# Questions at the Surface of an Acyl Carrier Protein

The target is an acyl carrier protein from Cystobacterineae: MEAQTPVEPQAVSAYLTRLWSQLLQRDVNPSDDFFDVGGSSLAAIRMVMEVQSAYHIEIDVETFFEQSSINRLTDIIVKGVSQSAGAKKQ

The binder is a 93-residue minibinder, and it starts as: MTKKEFYLDILDEVLTEGESEEELIQIFKFLIRMAKKDLGDDDDDDEDDFEKFLRSIVKKVKNTDDPDIKERFKFLASAMDGDDRDKFLKLLD

The two are predicted to dock like this:
Amino acid sequence: MEAQTPVEPQAVSAYLTRLWSQLLQRDVNPSDDFFDVGGSSLAAIRMVMEVQSAYHIEIDVETFFEQSSINRLTDIIVKGVSQSAGAKKQ
Amino acid sequence: MTKKEFYLDILDEVLTEGESEEELIQIFKFLIRMAKKDLGDDDDDDEDDFEKFLRSIVKKVKNTDDPDIKERFKFLASAMDGDDRDKFLKLLD
């Protein structure tokens, strides 16, 4: 059990699954492509803005659009949180 | 695809989507800030890449025949801060 829930990949994936389900009004799987399950570019930007606020990181919007799954975004977030603990931004 | 082309494509969707005005303002501001960071933080600024980006947006808006899109762009541009707002309004002349 970890005290830092947002940095655990499983916890991040669960958070993203919940966020995407709320934004898209449907159930999603971690391997789903955001745009394939009904996401629009606007919804993707809203999602990125929410994640940046929740984890206090910067996400390269173009990178997310290239690989737009919860699994991929989980990796981006975990890396970003680890780096920002040293006052770095990603 | 260049970063300029990427942001132009997303902003085209912002101008054509039927989302709430408050949400579109926040998305528009976010996208302009990201584009300014990616295009305008160069130390080589013989011509400002961000200003070229703004001209491309205005050109797309001027080329559309849909008055609702033109009005939406003016609305979103008016919601911007300071120098960016002035640049958009000047280019719309």

Where do they meet? The target offers a greasy patch, L42, I45, V48, M49, V61 and F65, with basic R46 on one side and acidic E58, D60 and E62 on another. The binder lays two helices across it. From helix 1, F6 and I10 cover greasy residues while K3 pairs with E62. From helix 2, I27, F30 and L31 do the greasy work, E23 pairs with R46, and K37 pairs with E58.

Every structure here, and every verdict on binding, is a structure prediction model's estimate of each mutant's interface; nothing is measured. Each mutant is compared with the best design so far.

## K3I and I27L

In helix 1, K3 forms a salt bridge with the target's E62. In helix 2, I27 rests against L42, R46 and M49. How does the mutant with K3I and I27L fare against the best design so far? It is predicted to fare worse, so neither replacement is kept. I3 still lies against E62, but the salt bridge is gone, and L27 no longer reaches M49. Isoleucine has no charge to offer an acidic partner, which may be part of the cost.

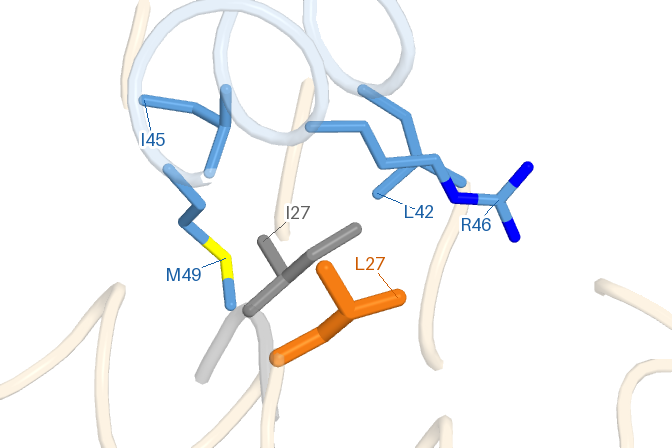
I27L, with the old side chain gray, the new one orange and target residues L42, I45, R46 and M49 blue. Only one of the repeated predictions is pictured each time, with dashes for its possible hydrogen bonds; some don't hold up in repeat predictions, and the text doesn't count them.

## E17M, I27Y and F30W

E17, in the loop after helix 1, lies against L42. I27 covers L42, R46 and M49, and F30, also in helix 2, covers I45, M49, Q52 and V61. Do these three replacements together improve binding? No, the model expects a large regression. It gives no pose firm enough to read new contacts from. Tyrosine and tryptophan are both bigger than the residues they replace, so crowding is a fair suspicion.

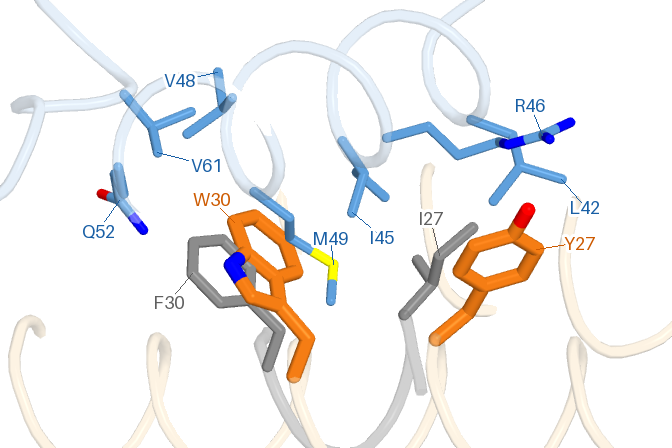
F30W and I27Y, drawn with target residues L42, I45, R46, V48, M49, Q52 and V61.

## E17F, E23M and F30M

Now E17 becomes phenylalanine, while in helix 2 E23, which pairs with R46, and F30, which sits over I45, M49, Q52 and V61, both become methionine. Should this set go into an affinity-maturation round? No; it is predicted to undermine binding badly. Again the pose is too uncertain to interpret. M30 gives up an aromatic ring above a greasy patch, which may hurt, but three changes came together and none can be blamed alone.

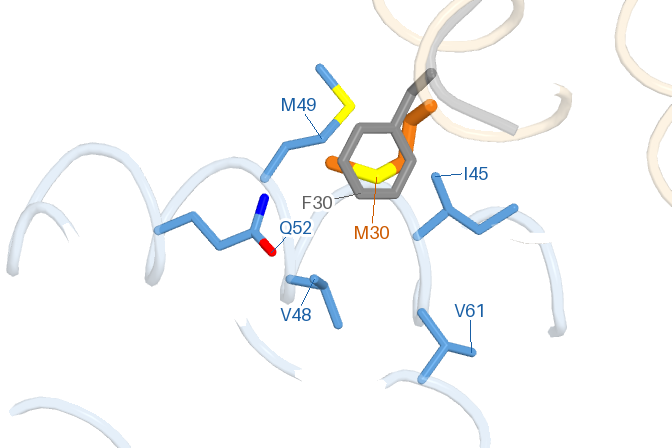
F30M, drawn with target residues I45, V48, M49, Q52 and V61.

## E19D and L31P

E19, in the loop between the helices, only brushes L42. L31, within helix 2, rests on I45. True or false: E19D with L31P would boost affinity for the target? False; predicted affinity drops far. The model cannot place this mutant reliably. Proline fits poorly inside a helix, so L31P is the likelier culprit, though the pair was never separated here.

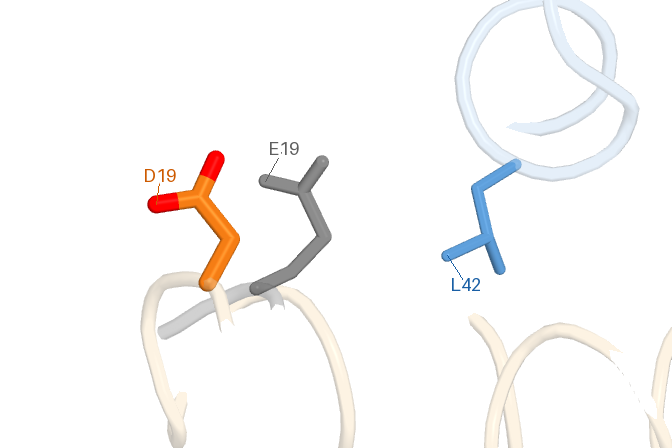
E19D, laid onto the earlier design's pose, with target residue L42.

## K3Q and Q26Y

K3 holds its salt bridge with E62, and Q26, in helix 2, sits at the edge of M49. If the best design so far acquires K3Q and Q26Y, which way does binding move? Sharply downward, by the model's reckoning. No dependable contacts emerge. Glutamine is neither charged like lysine nor greasy, so it may have little to offer at position 3; the bulk of Y26 could matter too.

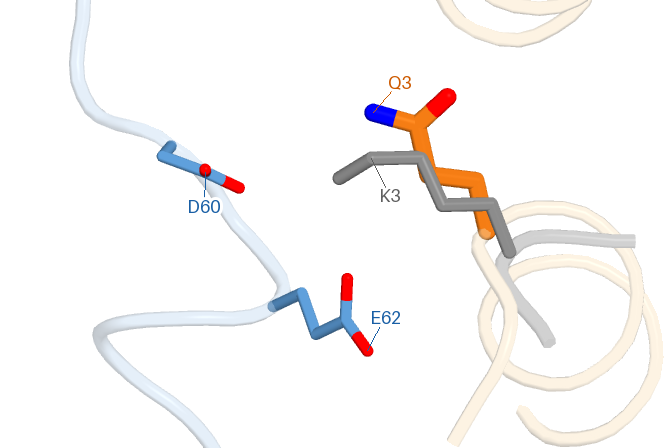
K3Q, laid onto the earlier design's pose, with target residues D60 and E62.

## F6V and E17R

F6, in helix 1, presses against V61, E62 and F65, while E17 in the loop lies on L42. Do F6V and E17R undermine what the design already does well? Yes, and severely, according to the prediction. The interface can no longer be modelled with any certainty. Valine is much smaller than phenylalanine and has no ring, so it probably leaves part of the greasy surface uncovered.

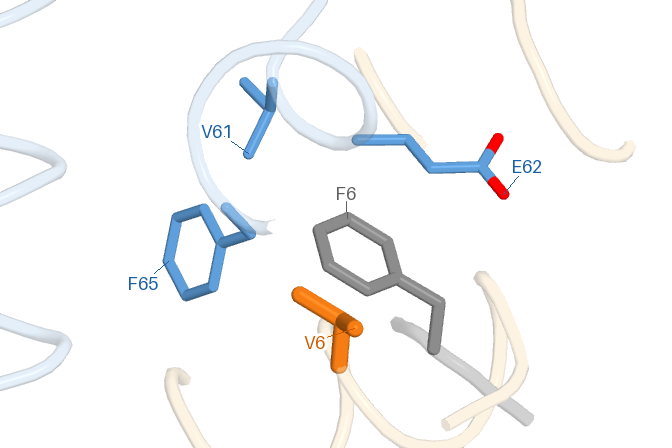
F6V, drawn with target residues V61, E62 and F65.

## I27F and M34Y

I27 touches L42, R46 and M49; M34, further along helix 2, is only just within reach of E58. How does the mutant with I27F and M34Y compare? Far worse, the model predicts. It settles on no clear arrangement, so there are no new contacts to discuss. Both replacements bring in a bulky ring, and at position 27 there may not be room for one.

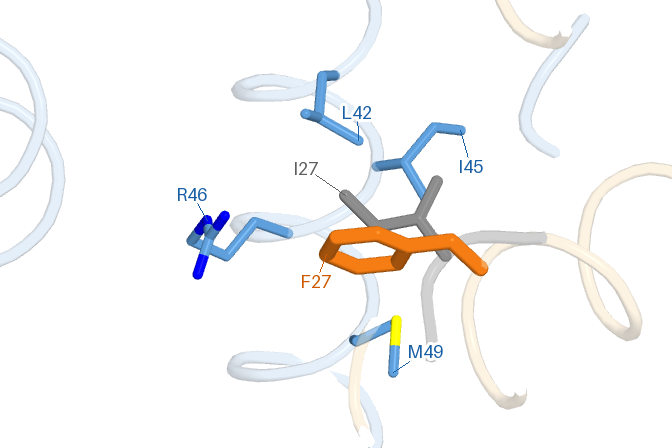
I27F, drawn with target residues L42, I45, R46 and M49.

## E23P and Q26L

E23 pairs its negative charge with R46, and Q26 grazes M49, both from helix 2. Is swapping them for proline and leucine an improvement? No, a regression is predicted. P23 makes no lasting contact with the target, and L26 gets no closer to M49 than glutamine did. The likely loss is the charge pairing with R46, since proline carries no charge.

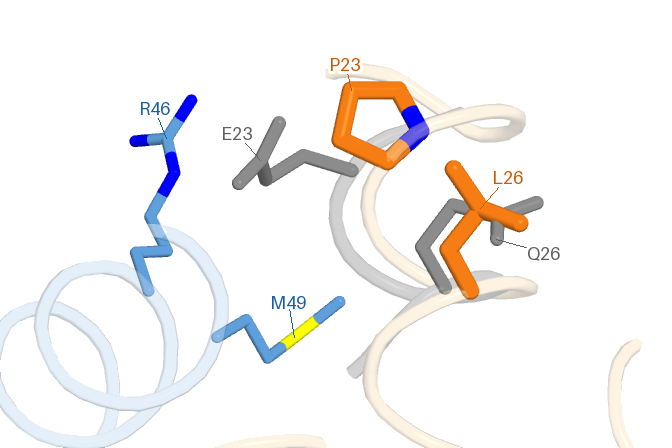
E23P and Q26L, drawn with target residues R46 and M49.

## E23Y, F30L and R33Y

Three helix 2 residues change here: E23, the partner of R46; F30, which covers I45, M49, Q52 and V61; and R33, which lies just at the fringe of E58. Is this a set for the affinity-maturation round? No; it seems to undermine predicted binding. The model's pose is too doubtful to show what the new residues do. L30 is smaller than phenylalanine and lacks its ring, which may count against it.

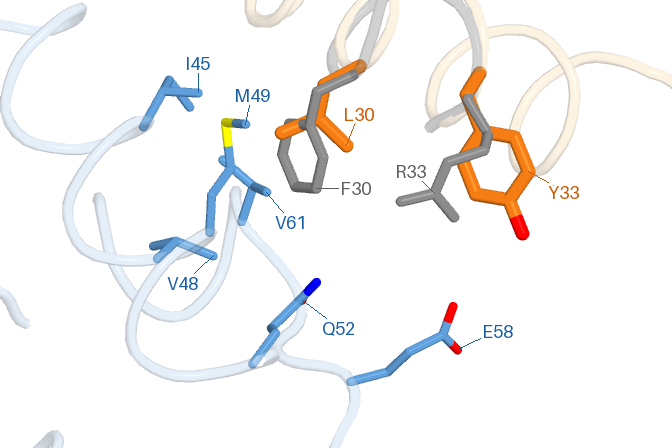
F30L and R33Y, laid onto the earlier design's pose, with target residues I45, V48, M49, Q52, E58 and V61.

## I10A, L31I and M34K

I10, in helix 1, lies against I45 and F65. L31 covers I45 from helix 2, and M34 is at the margin of E58. True or false: these three replacements boost affinity? True, as a prediction, and the best design so far now carries all three. A10 touches S41 instead, and I31 stays on I45. K34 forms a salt bridge with E58, hydrogen bonds to Q52 and the backbone of I59, and contact with V61. Elsewhere, K3 trades E62 for D60 as its salt-bridge partner. A positive charge suits acidic E58, a plausible reason, though the three shares of credit are unknown.

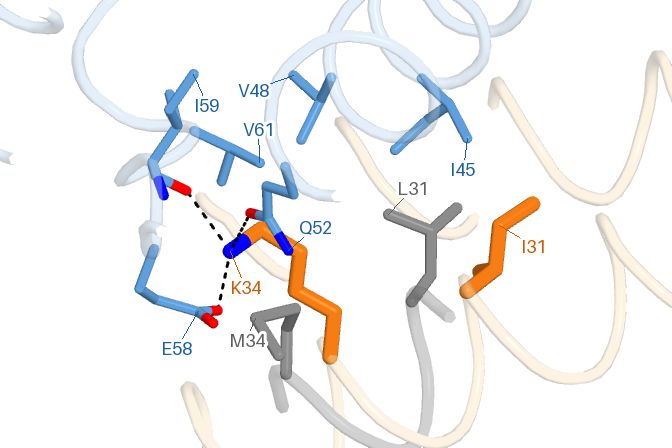
M34K and L31I, drawn with target residues I45, V48, Q52, E58, I59 and V61.

## I27T and F30H

In this new best design so far, I27 meets R46 and M49, while F30 meets I45, V48, M49 and Q52. Add I27T and F30H, and where does binding go? Downward, the model expects. T27 has only a faint hold near L42 and R46, and H30 keeps M49 alone. Both newcomers are more polar than what they replace, probably a poor match for greasy neighbors.

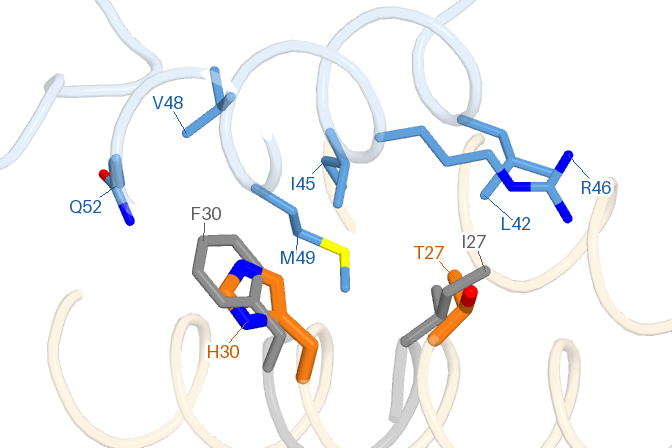
F30H and I27T, drawn with target residues L42, I45, R46, V48, M49 and Q52.

## Y7W, E13V and E23R

Y7, in helix 1, touches I45 and V61. Its helix neighbor E13 hydrogen bonds to S40 and to the backbone of L42, and E23 pairs with R46. Do these replacements undermine what already works? Yes, by a wide margin in the prediction. W7 keeps both of its neighbors, but V13 keeps only the contact with L42, without the hydrogen bonds. R23 sets a positive charge near positive R46, and that repulsion likely contributes.

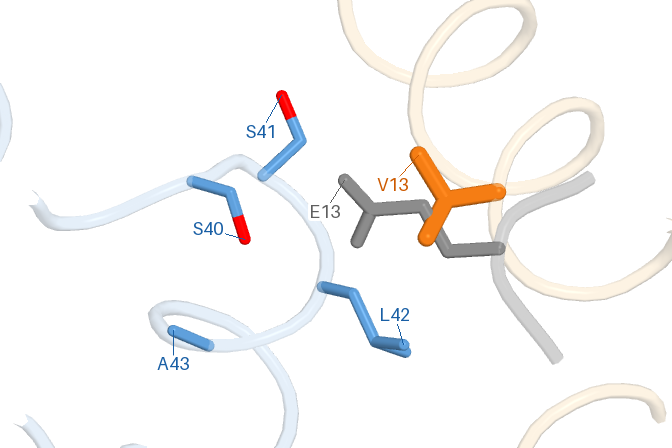
E13V, drawn with target residues S40, S41, L42 and A43.

## V14L and D38H

V14, in helix 1, rests on L42. D38, in helix 2, sits near D60, negative beside negative. How does the mutant with V14L and D38H fare? Worse, by prediction. Yet L14 stays on L42, and H38 gains a hydrogen bond to D60. Meanwhile K3 swings back to E62, giving up D60 and V61, and M1 loses F65. Whether those shifts account for the result, the contacts alone cannot settle.

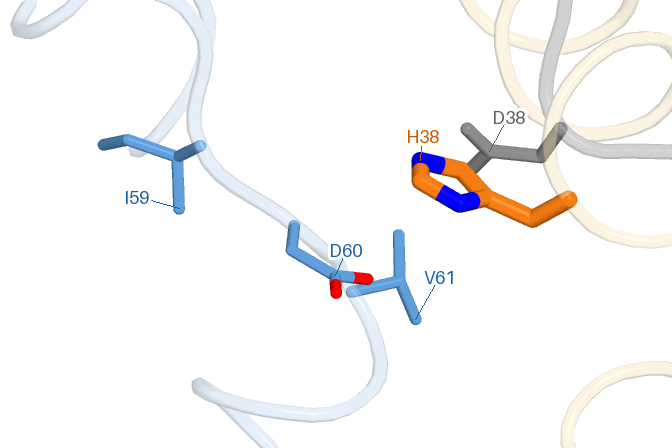
D38H, drawn with target residues I59, D60 and V61.

## K3L and L11V

K3 now bridges to D60 and lies along V61, E62 and F65. L11, also in helix 1, has no lasting contact with the target. Do K3L and L11V improve binding? Yes, an improvement is predicted, and both are carried forward. L3 gives up the salt bridge but keeps E62 and F65, while V11 still touches nothing steadily. F6 gains F35 and a backbone hydrogen bond to S41, and R33 replaces K37 as the partner of E58. Greasy leucine probably suits F65, though L11V came along too.

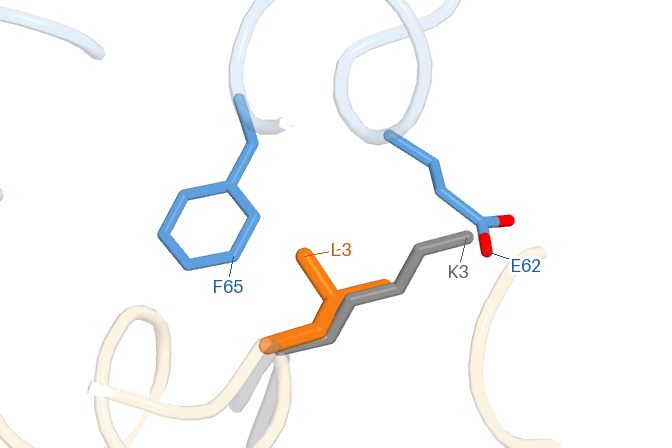
K3L, with the old binder laid onto the new pose and target residues E62 and F65.

## M1L, E19D and E23Q

M1, at the start of the chain, touches F65. E19, in the loop, forms a salt bridge with R46, and E23 now has only a slight contact there. Should these go into the affinity-maturation round? Optional; predicted binding is about the same, and the best design so far stands. L1 stays on F65, D19 keeps the salt bridge, and Q23 loses its slim contact. Aspartate carries the same charge as glutamate, which fits the lack of change.

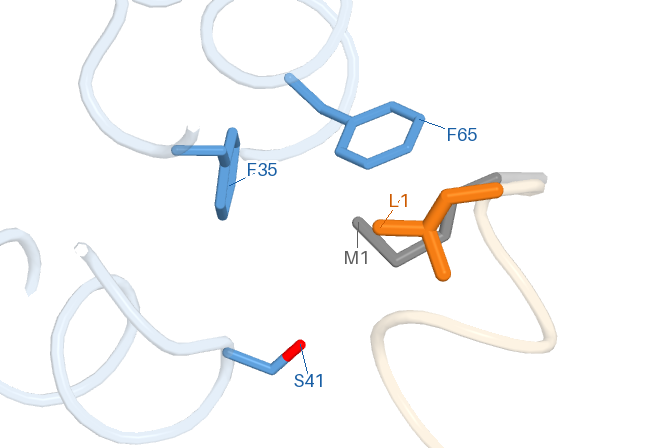
M1L, drawn with target residues F35, S41 and F65.

## I31L and D93N

I31 covers I45 from helix 2, while D93, at the far end of the chain, meets nothing on the target. True or false: I31L and D93N raise affinity? False; it stays about level in the prediction, and neither is adopted. L31 still covers I45 and N93 remains idle, though R33 loses its salt bridge with E58. Leucine and isoleucine are equally greasy and alike in size, so the match is unsurprising.

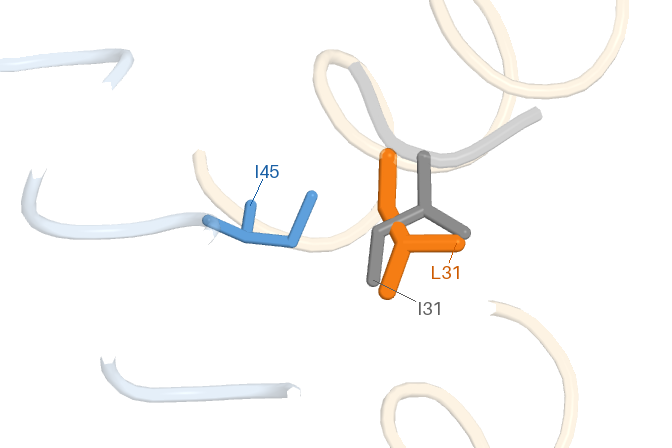
I31L, drawn with target residue I45.

## E17R and Q26E

E17 lies against L42 and now forms a salt bridge with R46; Q26 is at the edge of M49. Suppose both change, to arginine and glutamate: which direction does binding take? Probably none; the model calls it roughly even, and the design is left as it was. R17 loses the salt bridge and most of its hold on L42, while E26 sits much as Q26 did. Why that loss costs nothing, the contacts do not explain.

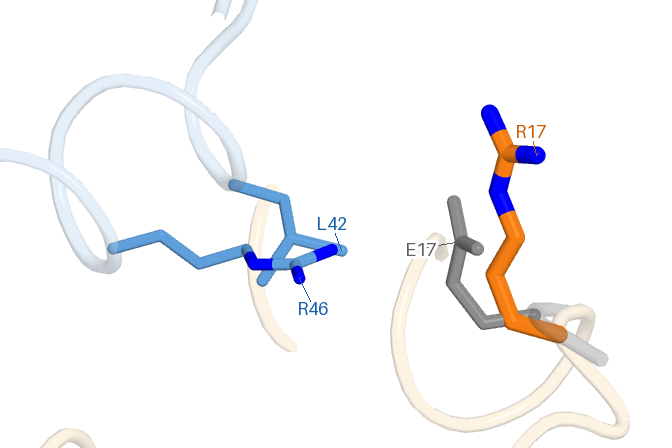
E17R, drawn with target residues L42 and R46.

## V14L and F50Y

V14 rests on L42, while F50, in helix 3, is out of steady contact with the target. Do V14L and F50Y undermine the best design so far? No, they are predicted to build on it, and both are kept. L14 stays on L42 and Y50 remains out of contact. Elsewhere Q26 settles against M49, and D38 hydrogen bonds to the backbone of E62. Leucine offers L42 a little more greasy surface than valine, but F50Y may share the credit.

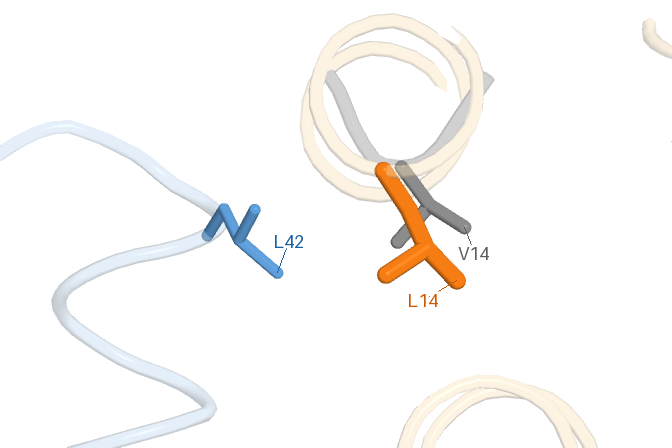
V14L, drawn with target residue L42.

## Y7R and A10P

Y7 touches V61 and A10 touches S41, both from helix 1. How does the mutant with Y7R and A10P fare? Far worse, says the prediction, and the best design so far is unchanged. No trustworthy pose remains to compare. Proline in the middle of a helix tends to disrupt it, a likely problem here, though arginine facing V61 may not help either.

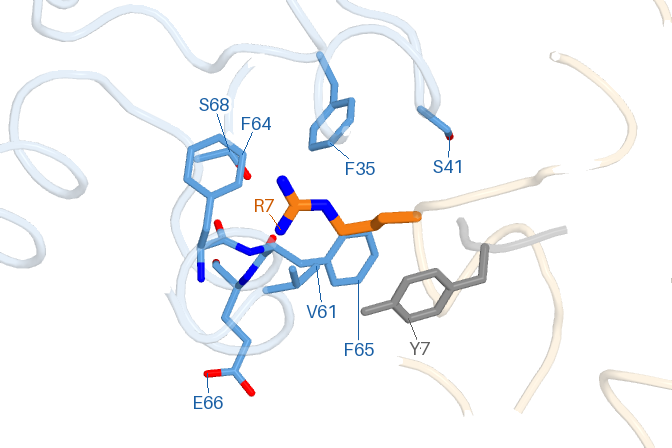
Y7R, laid onto the earlier design's pose, with target residues F35, S41, V61, F64, F65, E66 and S68.

## The design that stands

The overall best is the mutant that added V14L and F50Y on top of I10A, L31I, M34K, K3L and L11V. It is predicted to bind far better than the start: MTLKEFYLDAVDELLTEGESEEELIQIFKFIIRKAKKDLGDDDDDDEDDYEKFLRSIVKKVKNTDDPDIKERFKFLASAMDGDDRDKFLKLLD

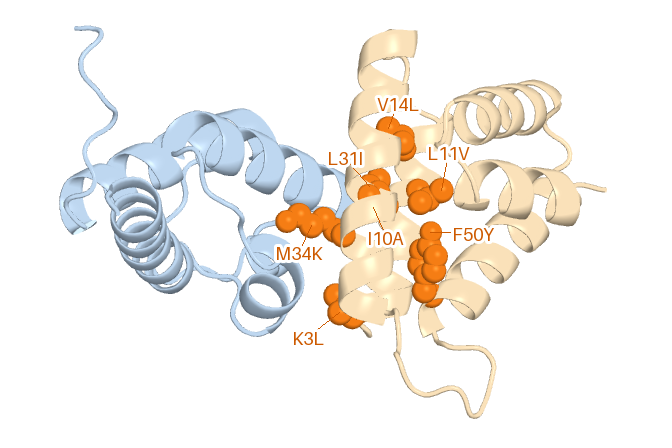
The whole final complex, target pale blue and binder pale orange, with the side chains that differ from the start as orange spheres.

## What does this target want from a binder?

The predictions favor a greasy core. F6 and F30 hold its center, and every replacement tried at either, always in company, comes with a loss; at 30 these include larger, smaller and more polar residues. I27 looks just as particular. Position 31 accepts leucine or isoleucine against I45, and leucine at 14 suits L42, though V14L sits in one losing pair as well as a winning one.

Around that core, charge should match the neighborhood. Lysine at 34 answers E58, and E13 supplies hydrogen bonds to S40 and L42. Near R46, negative residues make sense at 19 and 23, but the exact need is loose: E23Q and E17R each appear in mutants that hold level. At position 3, leucine against F65 does well in the mutant that carries it, even at the price of a salt bridge, whereas glutamine and isoleucine appear only in losing sets.

What should be avoided? Proline within the helices, bulky rings at 27, and a positive charge at 23 facing R46 all keep poor company in these predictions. Since nearly every result comes from replacements made together, these are leanings to test one at a time, not rules.